Side-chain preferences of a minibinder against a peptidoglycan binding domain

A cysteine, set in a helix among mostly nonpolar neighbors, lies at the heart of the site examined here. The target is a peptidoglycan binding domain-containing protein from Pseudomonadota, possibly a single domain of it, and the binder is a 63-residue design with three helices. Nothing here rests on measurement: every structure and every effect on binding is predicted.

Target sequence: FHENTHLSPDIAAELCDTGVNMGPSVATKMLQRWLNVFNQKGMLYPDIVTDGGIGPRTINALRSYLKNRGRDGELVLVKALNCTQGERYLALAEKREANESFVYGWMKERVGL

Starting binder: SIIERMRELFGQKNPTDEELQELLEEFRRLHGISSEENGEFVFEIIKLLVDIYAELRADDDEQ

Predicted starting complex, target first:
């Protein structure tokens, strides 16, 4: 009963956090890339263009993903988005050699596990 | 916190547009969002996920 009637905000929260901190296009591309990876070679829904914009095809892919994969799919996608966010923090730290302590704090406080 | 507020809205069967707008305003205030683009993104994401989950709940209820 709780799995079917009480849905988690975690995907929305992750996307909003990434979009505010790194840019809406960056967050949307992360979502689109994972939706393509998780579509079972197009069996669940077709690959979408990873253009960083939220359009009908991205919305349809996300809806189909959640419908087909359920609660497990929700948890997996949240983990995937966290991993991609963490990789981006790593890339930022590598670009800014002088100040890696910001990234330690970002990983500690912002990347959920 | 914003996550707790989102949990409350996503737990509701039919959240109102007013509740969604209140959440957006709180998110903008707490995160210091001055960019119209970021505010539009946050609203779009929240509404998109709320709508998707409402559709999925309605499908299950028809069973």
């Amino acid at each position: 009963f709780h799995e079917n009637t009480h849905l988690s905000p975690d995907i929305a929260a992750e996307l909003c956090d990434t979009g505010v901190n790194m840019g809406p296009s960056v967050a949307t591309k992360m979502l689109q890339r994972w939706l393509n990876v998780f579509n079972q070679k197009g069996m669940l829904y077709p690959d979408i263009v990873t253009d960083g914009g939220i359009g009908p095809r991205t919305i349809n892919a996300l809806r189909s993903y959640l419908k087909n994969r359920g609660r497990d799919g929700e948890l997996v996608l949240v983990k995937a988005l966290n991993c991609t966010q963490g990789e981006r923090y790593l890339a930022l730290a590598e670009k800014r050699e002088a100040n890696e302590s910001f990234v330690y704090g970002w990983m500690k406080e912002r990347v959920g596990l | 916190s914003i996550i707790e507020r989102m949990r409350e809205l996503f737990g509701q069967k039919n959240p109102t547009d007013e509740e969604l707008q209140e959440l957006l305003e709180e998110f903008r205030r707490l995160h210091g969002i001055s960019s119209e683009e970021n505010g539009e993104f946050v609203f779009e994401i929240i509404k998109l996920l709320v709508d998707i989950y409402a559709e999925l709940r309605a499908d299950d209820d028809e069973q």

Initially, binder helix 3 runs across the target from Pro24, past Cys16 and Ile54, to Leu62 and Lys67. Helix 1 lies by target Pro9 and Asp10, and helix 2 by target Val20. Every edit is made in the binder, and each mutant is compared with the baseline, the best design up to that point.

1. Arg7Val, Gly11Asn, Phe41Glu and Arg57Lys together bring a large predicted loss. The mutant cannot be placed reliably, so only the old contacts offer clues. Arg7 forms a salt bridge with target Asp10, and Phe41 covers target Leu15, Gly19, Pro24, Ala27 and Ile54. Removing that bridge and putting a carboxylate on a nonpolar patch are both plausible costs, though the edits cannot be separated.

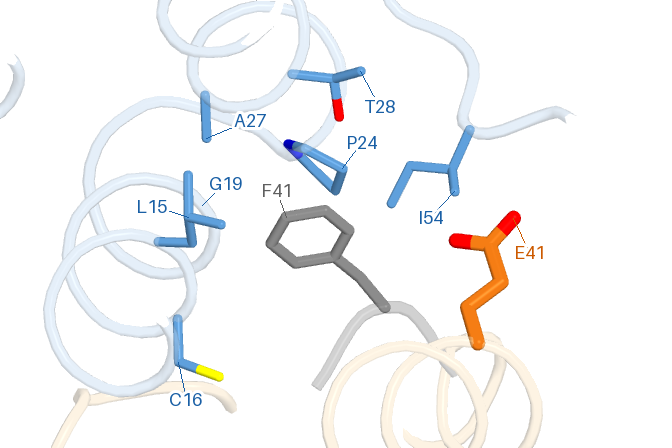
Phe41Glu, overlaid on the baseline pose, near target Leu15, Pro24, Ala27 and Ile54, with the old side chain gray, the new one orange and target residues blue. Each close-up shows one of several predicted models, with close polar atoms joined by dashes; the text goes by what most predictions agree on, which may be fewer bonds.

2. With Glu37Lys, Glu40Arg, Glu44Gln and Asp60Glu, predicted binding is essentially unchanged, and the baseline stays. Lys37 still rests on target Pro24 and Gln44 on target Ile54, while positions 40 and 60 make no lasting contact before or after. The preserved contacts probably depend on side-chain carbons more than on charge.

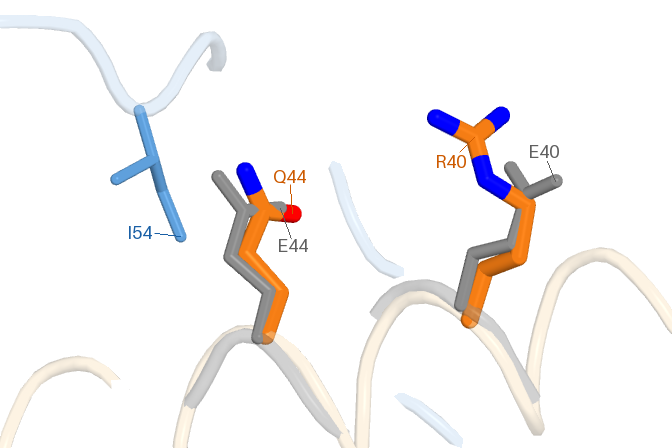
Glu44Gln and Glu40Arg, shown with target Ile54.

3. The mutant carrying Arg7Met, Phe10Met and Ile33Leu ranks worse and yields no dependable pose. In the baseline, Phe10 lies against target Ser8, Pro9 and Ala12, and Ile33 against target Val20. Methionine offers neither the flat ring of Phe10 nor the charge with which Arg7 meets target Asp10, and either difference could contribute.

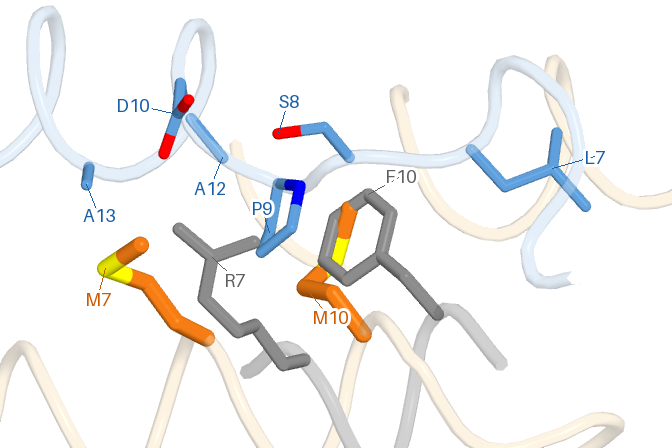
Phe10Met and Arg7Met beside target Ser8, Pro9, Asp10 and Ala12.

4. Leu49Gln alone is computed to be strongly unfavorable, and the position of the binder becomes uncertain. Leu49, on helix 3, sits among target Ile11, Ala12 and Leu62. An amide would presumably give up water there without finding hydrogen-bond partners in return.

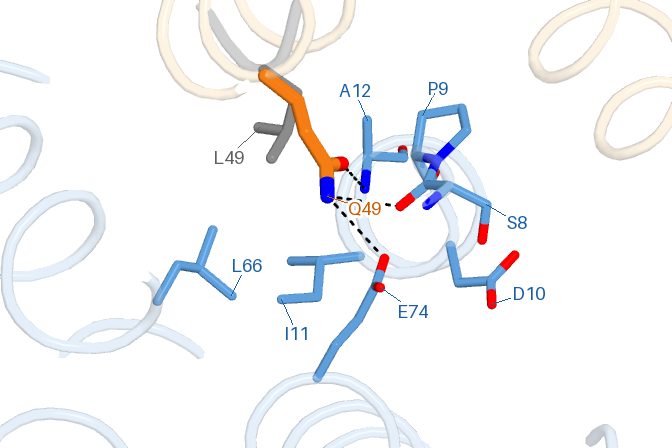
Leu49Gln with target Ile11, Ala12 and Leu66.

5. Combining Ile3Leu, Phe27Tyr, Tyr53Met and Asp59Glu improves predicted binding, and this mutant becomes the baseline. Leu3 meets target Pro9 and Asp10, where isoleucine only grazed the surface. Tyr27 shifts from target Val20 to Cys16 and hydrogen-bonds to the backbone of target Asp17. The longer Glu59 reaches a salt bridge with target Lys67. Met53 exchanges target Leu7, Leu66 and a hydrogen bond to Glu74 for His6 and Ser8. The gain belongs to the set as a whole.

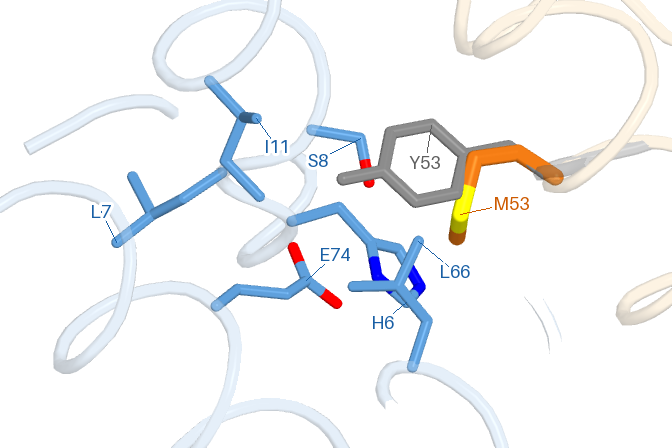
Tyr53Met among target His6, Leu7, Ser8, Leu66 and Glu74.

6. His31Arg, Glu44Gln and Asp61Ala give a predicted gain, and all three are carried forward. His31, on helix 2, hardly reaches target Asp17, whereas arginine forms a salt bridge with it and a hydrogen bond to target Asn21. Gln44 stays on target Ile54, and position 61 remains clear of the interface. The long, positive side chain is the likeliest cause, although it is not isolated here.

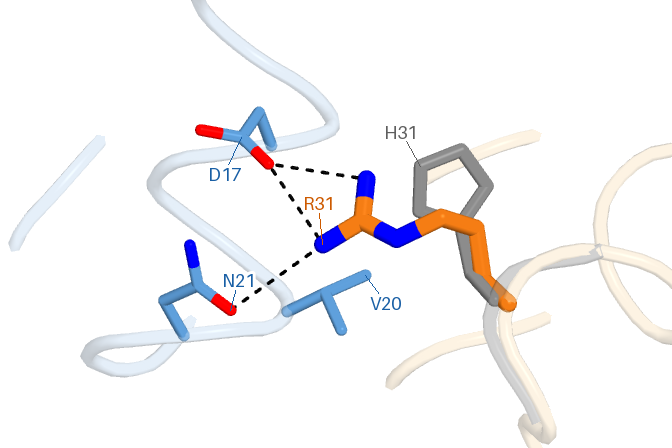
His31Arg with target Asp17, Val20 and Asn21.

7. For Met6Gln, Ile45Met and Leu49Met, predicted binding is sharply reduced. Gln6 only brushes target Ala13, which methionine rested against. Met45 keeps target Leu15, Cys16 and Ile54 but loses Ala12, and Met49 loses target Leu62. Both helix 3 replacements are hydrophobic, which hints that this stretch needs the shape of the original branched side chains as well.

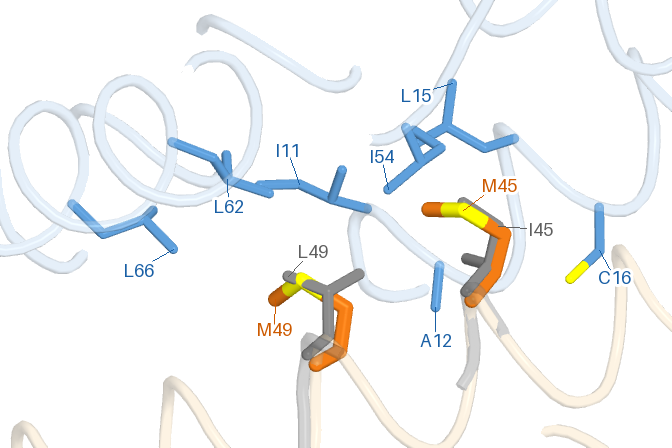
Ile45Met and Leu49Met against target Ala12, Leu15, Cys16, Ile54 and Leu62.

8. The Asn38Tyr, Val42Leu and Ile45Phe mutant ranks far worse, with no trustworthy model of the complex. In the baseline, Asn38 touches target Val20, and both Val42 and Ile45 meet target Cys16. All three edits add bulk on the same face of helix 3, so crowding is a reasonable inference.

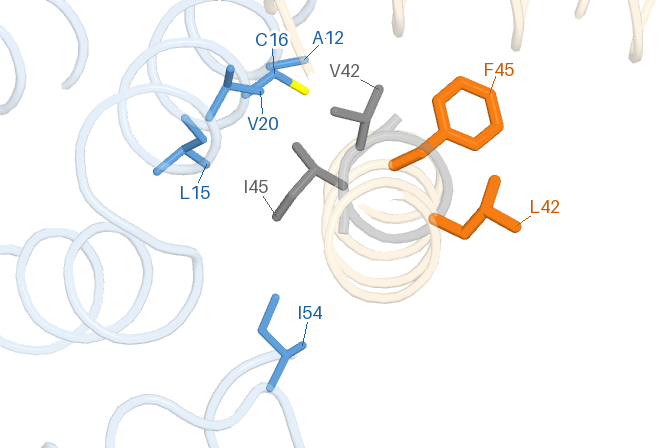
Ile45Phe and Val42Leu, overlaid on the baseline pose, near target Ala12, Leu15 and Cys16.

9. Arg31Asn, Phe41Tyr and Glu55Asp are together computed to be unfavorable. The short, neutral Asn31 loses target Asp17 and Asn21. By contrast, Asp55 preserves the salt bridge to target Arg63, and Tyr41 stays on the nonpolar patch while adding a hydrogen bond to the backbone of target Leu15. The contacts point mainly to position 31.

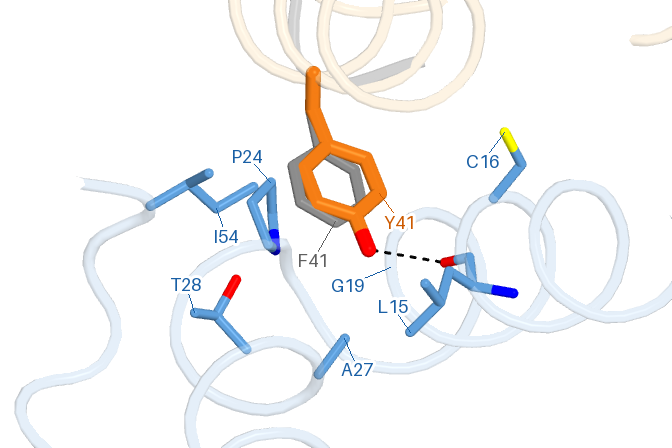
Phe41Tyr with target Leu15, Cys16, Gly19, Pro24 and Ile54.

10. Introducing Phe41Leu, Val42Leu and Leu49Thr produces a large predicted loss and leaves the pose unresolved. Leucine removes the ring lying over target Gly19 and Pro24, and adds volume beside target Cys16 at position 42. Threonine is shorter and more polar than Leu49, so the loss agrees with mutant 4 without being assignable to that position.

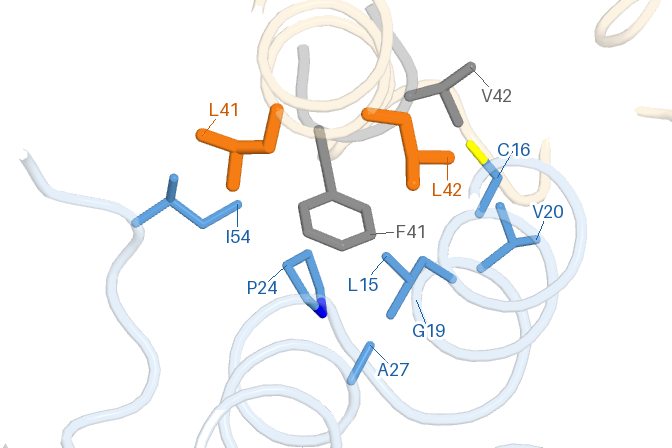
Phe41Leu and Val42Leu, overlaid on the baseline pose, near target Cys16, Gly19 and Pro24.

11. With Met6Leu, Glu37Tyr, Asn38Val and Phe41Leu, the design ranks far worse, and no binding mode emerges clearly. The original residues contact target Ala13, Pro24, Val20 and the patch around Gly19, respectively. Phe41Leu is shared with mutant 10, suggesting that a broad ring suits that patch better than a branched chain, though other edits accompany it both times.

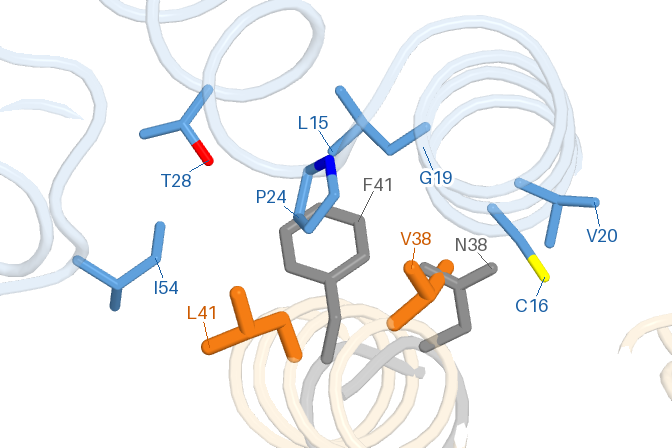
Phe41Leu and Asn38Val near target Gly19, Val20 and Pro24.

12. Glu37Asp by itself reduces predicted binding. Shortened by a methylene, the side chain no longer reaches target Pro24, and the hydrogen bond from binder Arg31 to target Asn21 also disappears. Since lysine keeps the proline contact in mutant 2, length appears to matter more than charge.

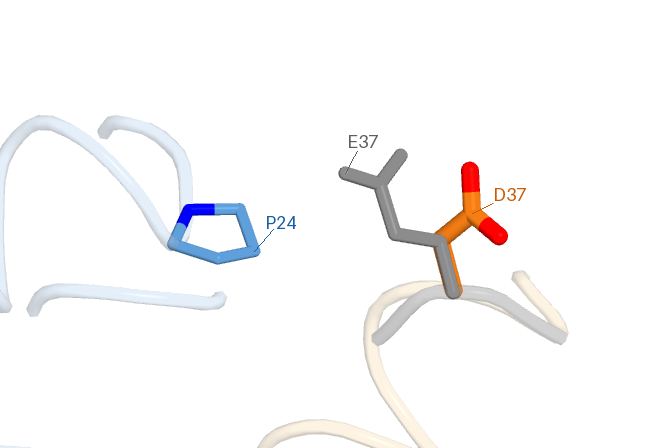
Glu37Asp beside target Pro24.

13. The single edit Arg31Ala results in a predicted loss. Alanine can make neither the salt bridge to target Asp17 nor the hydrogen bond to target Asn21, and contacts gained elsewhere do not compensate. This isolates the value of Arg31, which mutants 6 and 9 only suggest.

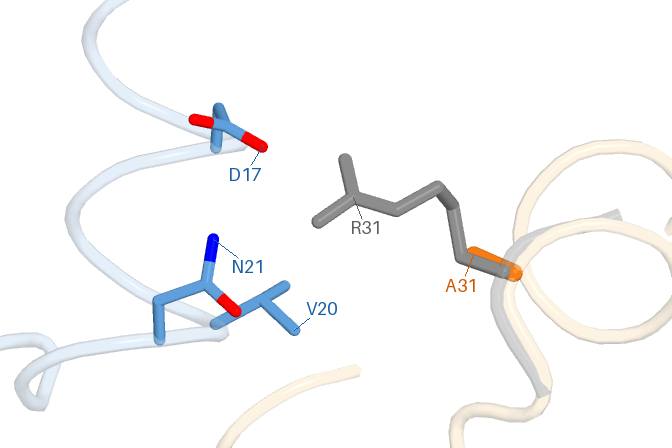
Arg31Ala with target Asp17, Val20 and Asn21.

14. Leu3Glu, Phe41Tyr and Leu48Ala leave predicted binding about level, so the baseline is retained. Tyr41 again hydrogen-bonds to the backbone of target Leu15. Glu3 largely withdraws from target Pro9 and Asp10, Ala48 keeps target Ile59 but loses Leu62, and binder Arg7 loses its salt bridge. Tyrosine seems tolerable at position 41, but gains and losses may be cancelling.

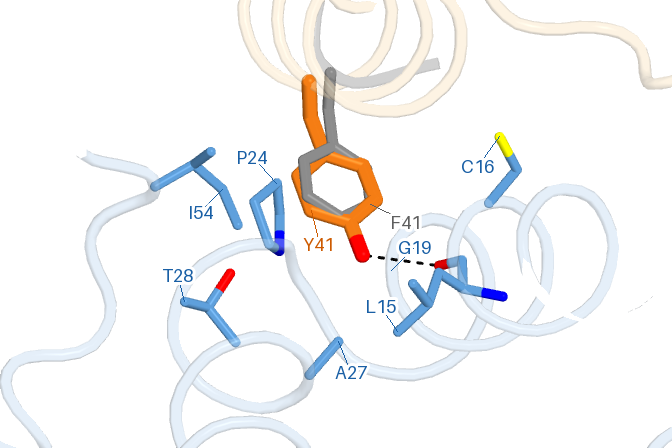
Phe41Tyr near target Leu15, Cys16, Gly19 and Pro24.

15. Leu48Met gives a large predicted gain and becomes part of the baseline. Methionine touches target Ile59 and Leu62, just as leucine does, so the local contacts do not explain the result. Farther away, the loop after binder helix 1 engages the target: Gly11 forms a backbone hydrogen bond with target His6, and Gln12 a hydrogen bond with target Thr5. The flexible side chain may let the whole binder seat slightly differently.

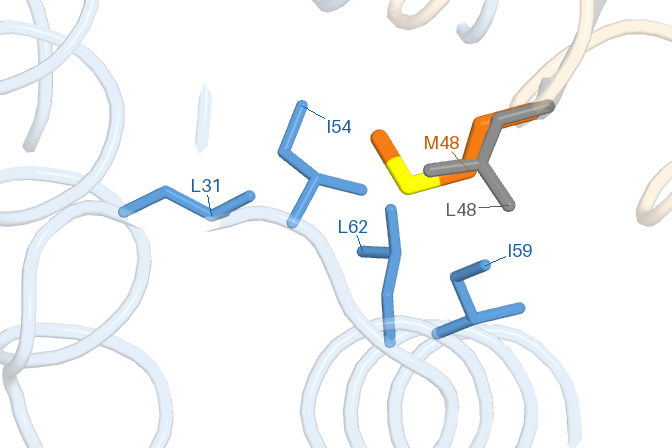
Leu48Met among target Leu31, Ile54, Ile59 and Leu62.

16. After Arg7Glu, predicted binding is greatly reduced. The side chain still lies against target Pro9, but its salt bridge to target Asp10 gives way to a close approach of like charges. The loop hydrogen bonds to target Thr5 and His6 also vanish. Lost attraction and added repulsion are the natural reading, consistent with the losses in mutants 1 and 3.

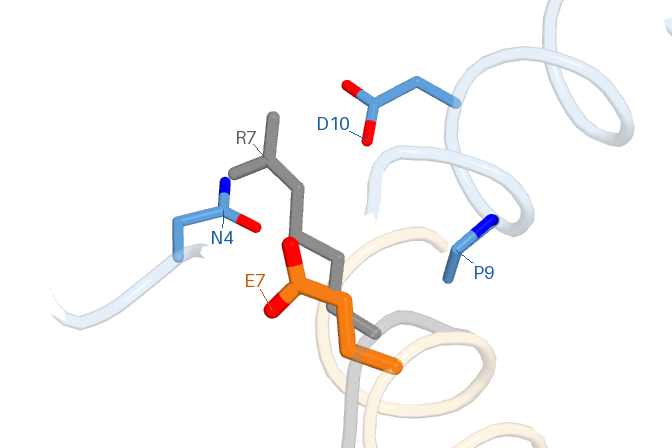
Arg7Glu with target Asn4, Pro9 and Asp10.

17. The set Leu3Asp, Gln12Met and Ile46Leu is computed to be highly unfavorable. Asp3 leaves target Asp10, which may repel it. Met12 loses target Asn4 and Thr5, having no amide for the hydrogen bond, and Leu46 gives up target Cys16 to skim Ala12. Each edit removes a contact, so none can be singled out.

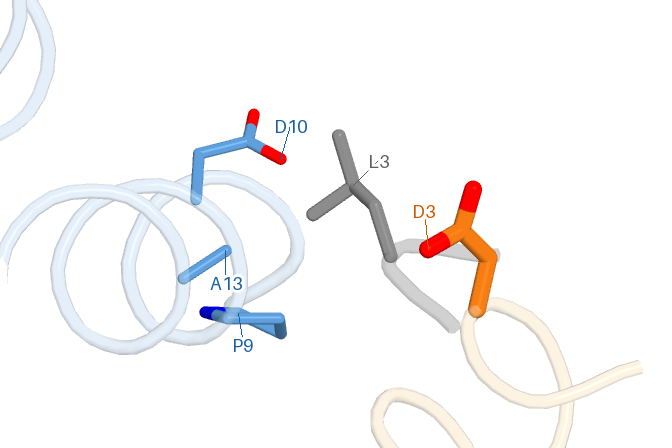
Leu3Asp near target Pro9, Asp10 and Ala13.

18. Glu55Tyr ranks far worse than the baseline. The ring leans on target Arg63 but cannot replace the salt bridge, and the loop hydrogen bonds are again absent. Aspartate keeps that bridge in mutant 9, which suggests that a negative charge is what suits this position.

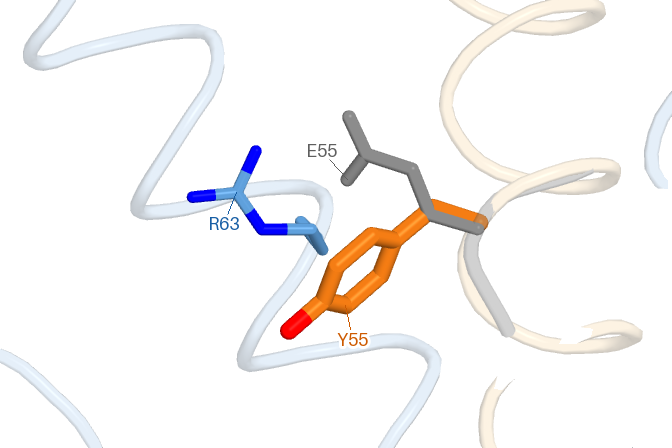
Glu55Tyr beside target Arg63.

19. For Ile33Glu, the outcome is a large predicted loss. Both side chains, in the loop after helix 2, make only glancing contact with target Val20, so direct contacts explain little. The hydrogen bonds to target Thr5 and His6 are lost, as is the contact of binder Ile46 with target Cys16. Isoleucine may help support the binder's own fold.

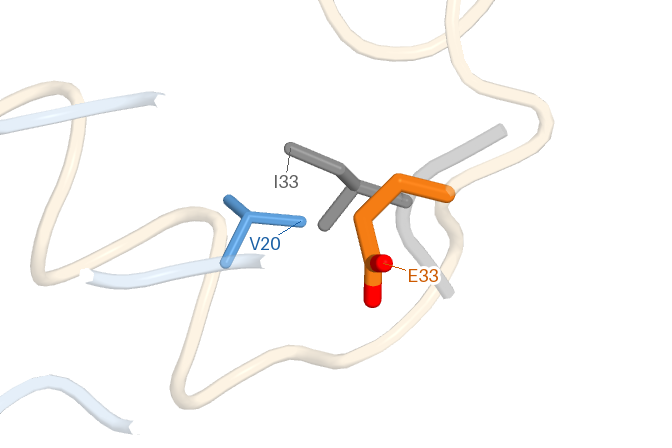
Ile33Glu beside target Val20.

The best design overall is mutant 15, which ranks far better than the start and has a confidently predicted interface. It carries Ile3Leu, Phe27Tyr, His31Arg, Glu44Gln, Leu48Met, Tyr53Met, Asp59Glu and Asp61Ala.

Final binder: SILERMRELFGQKNPTDEELQELLEEYRRLRGISSEENGEFVFQIIKMLVDIMAELRAEDAEQ

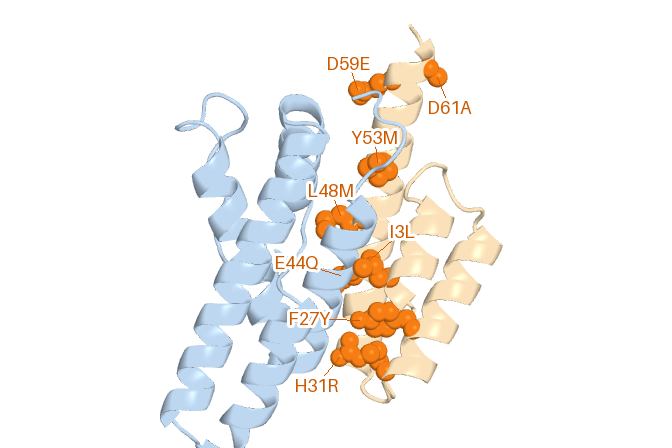
The final complex, with the target pale blue, the binder pale orange and side chains that differ from the start as orange spheres.

The predictions favor a closely fitted nonpolar face on binder helix 3. Single edits support leucine over glutamine at position 49, by target Ala12 and Leu62, and methionine over leucine at 48, by target Ile59 and Leu62. Combined edits point less firmly to an aromatic ring at 41, over target Gly19 and Pro24, and to the compact Val42 and Ile45 against target Cys16.

Around this core, the predictions favor complementary charges: binder Arg7 for target Asp10, Arg31 for target Asp17 and Asn21, and Glu55 for target Arg63. Binder Glu59 pairs with target Lys67, though it is never tested alone. Position 37 needs enough length to reach target Pro24, and the best model also links binder Gly11 and Gln12 to target His6 and Thr5. The changes to avoid are polar groups or ill-fitting bulk in the core, an acid at binder position 7 or 33, and side chains that give up the salt bridges at 7, 31 and 55.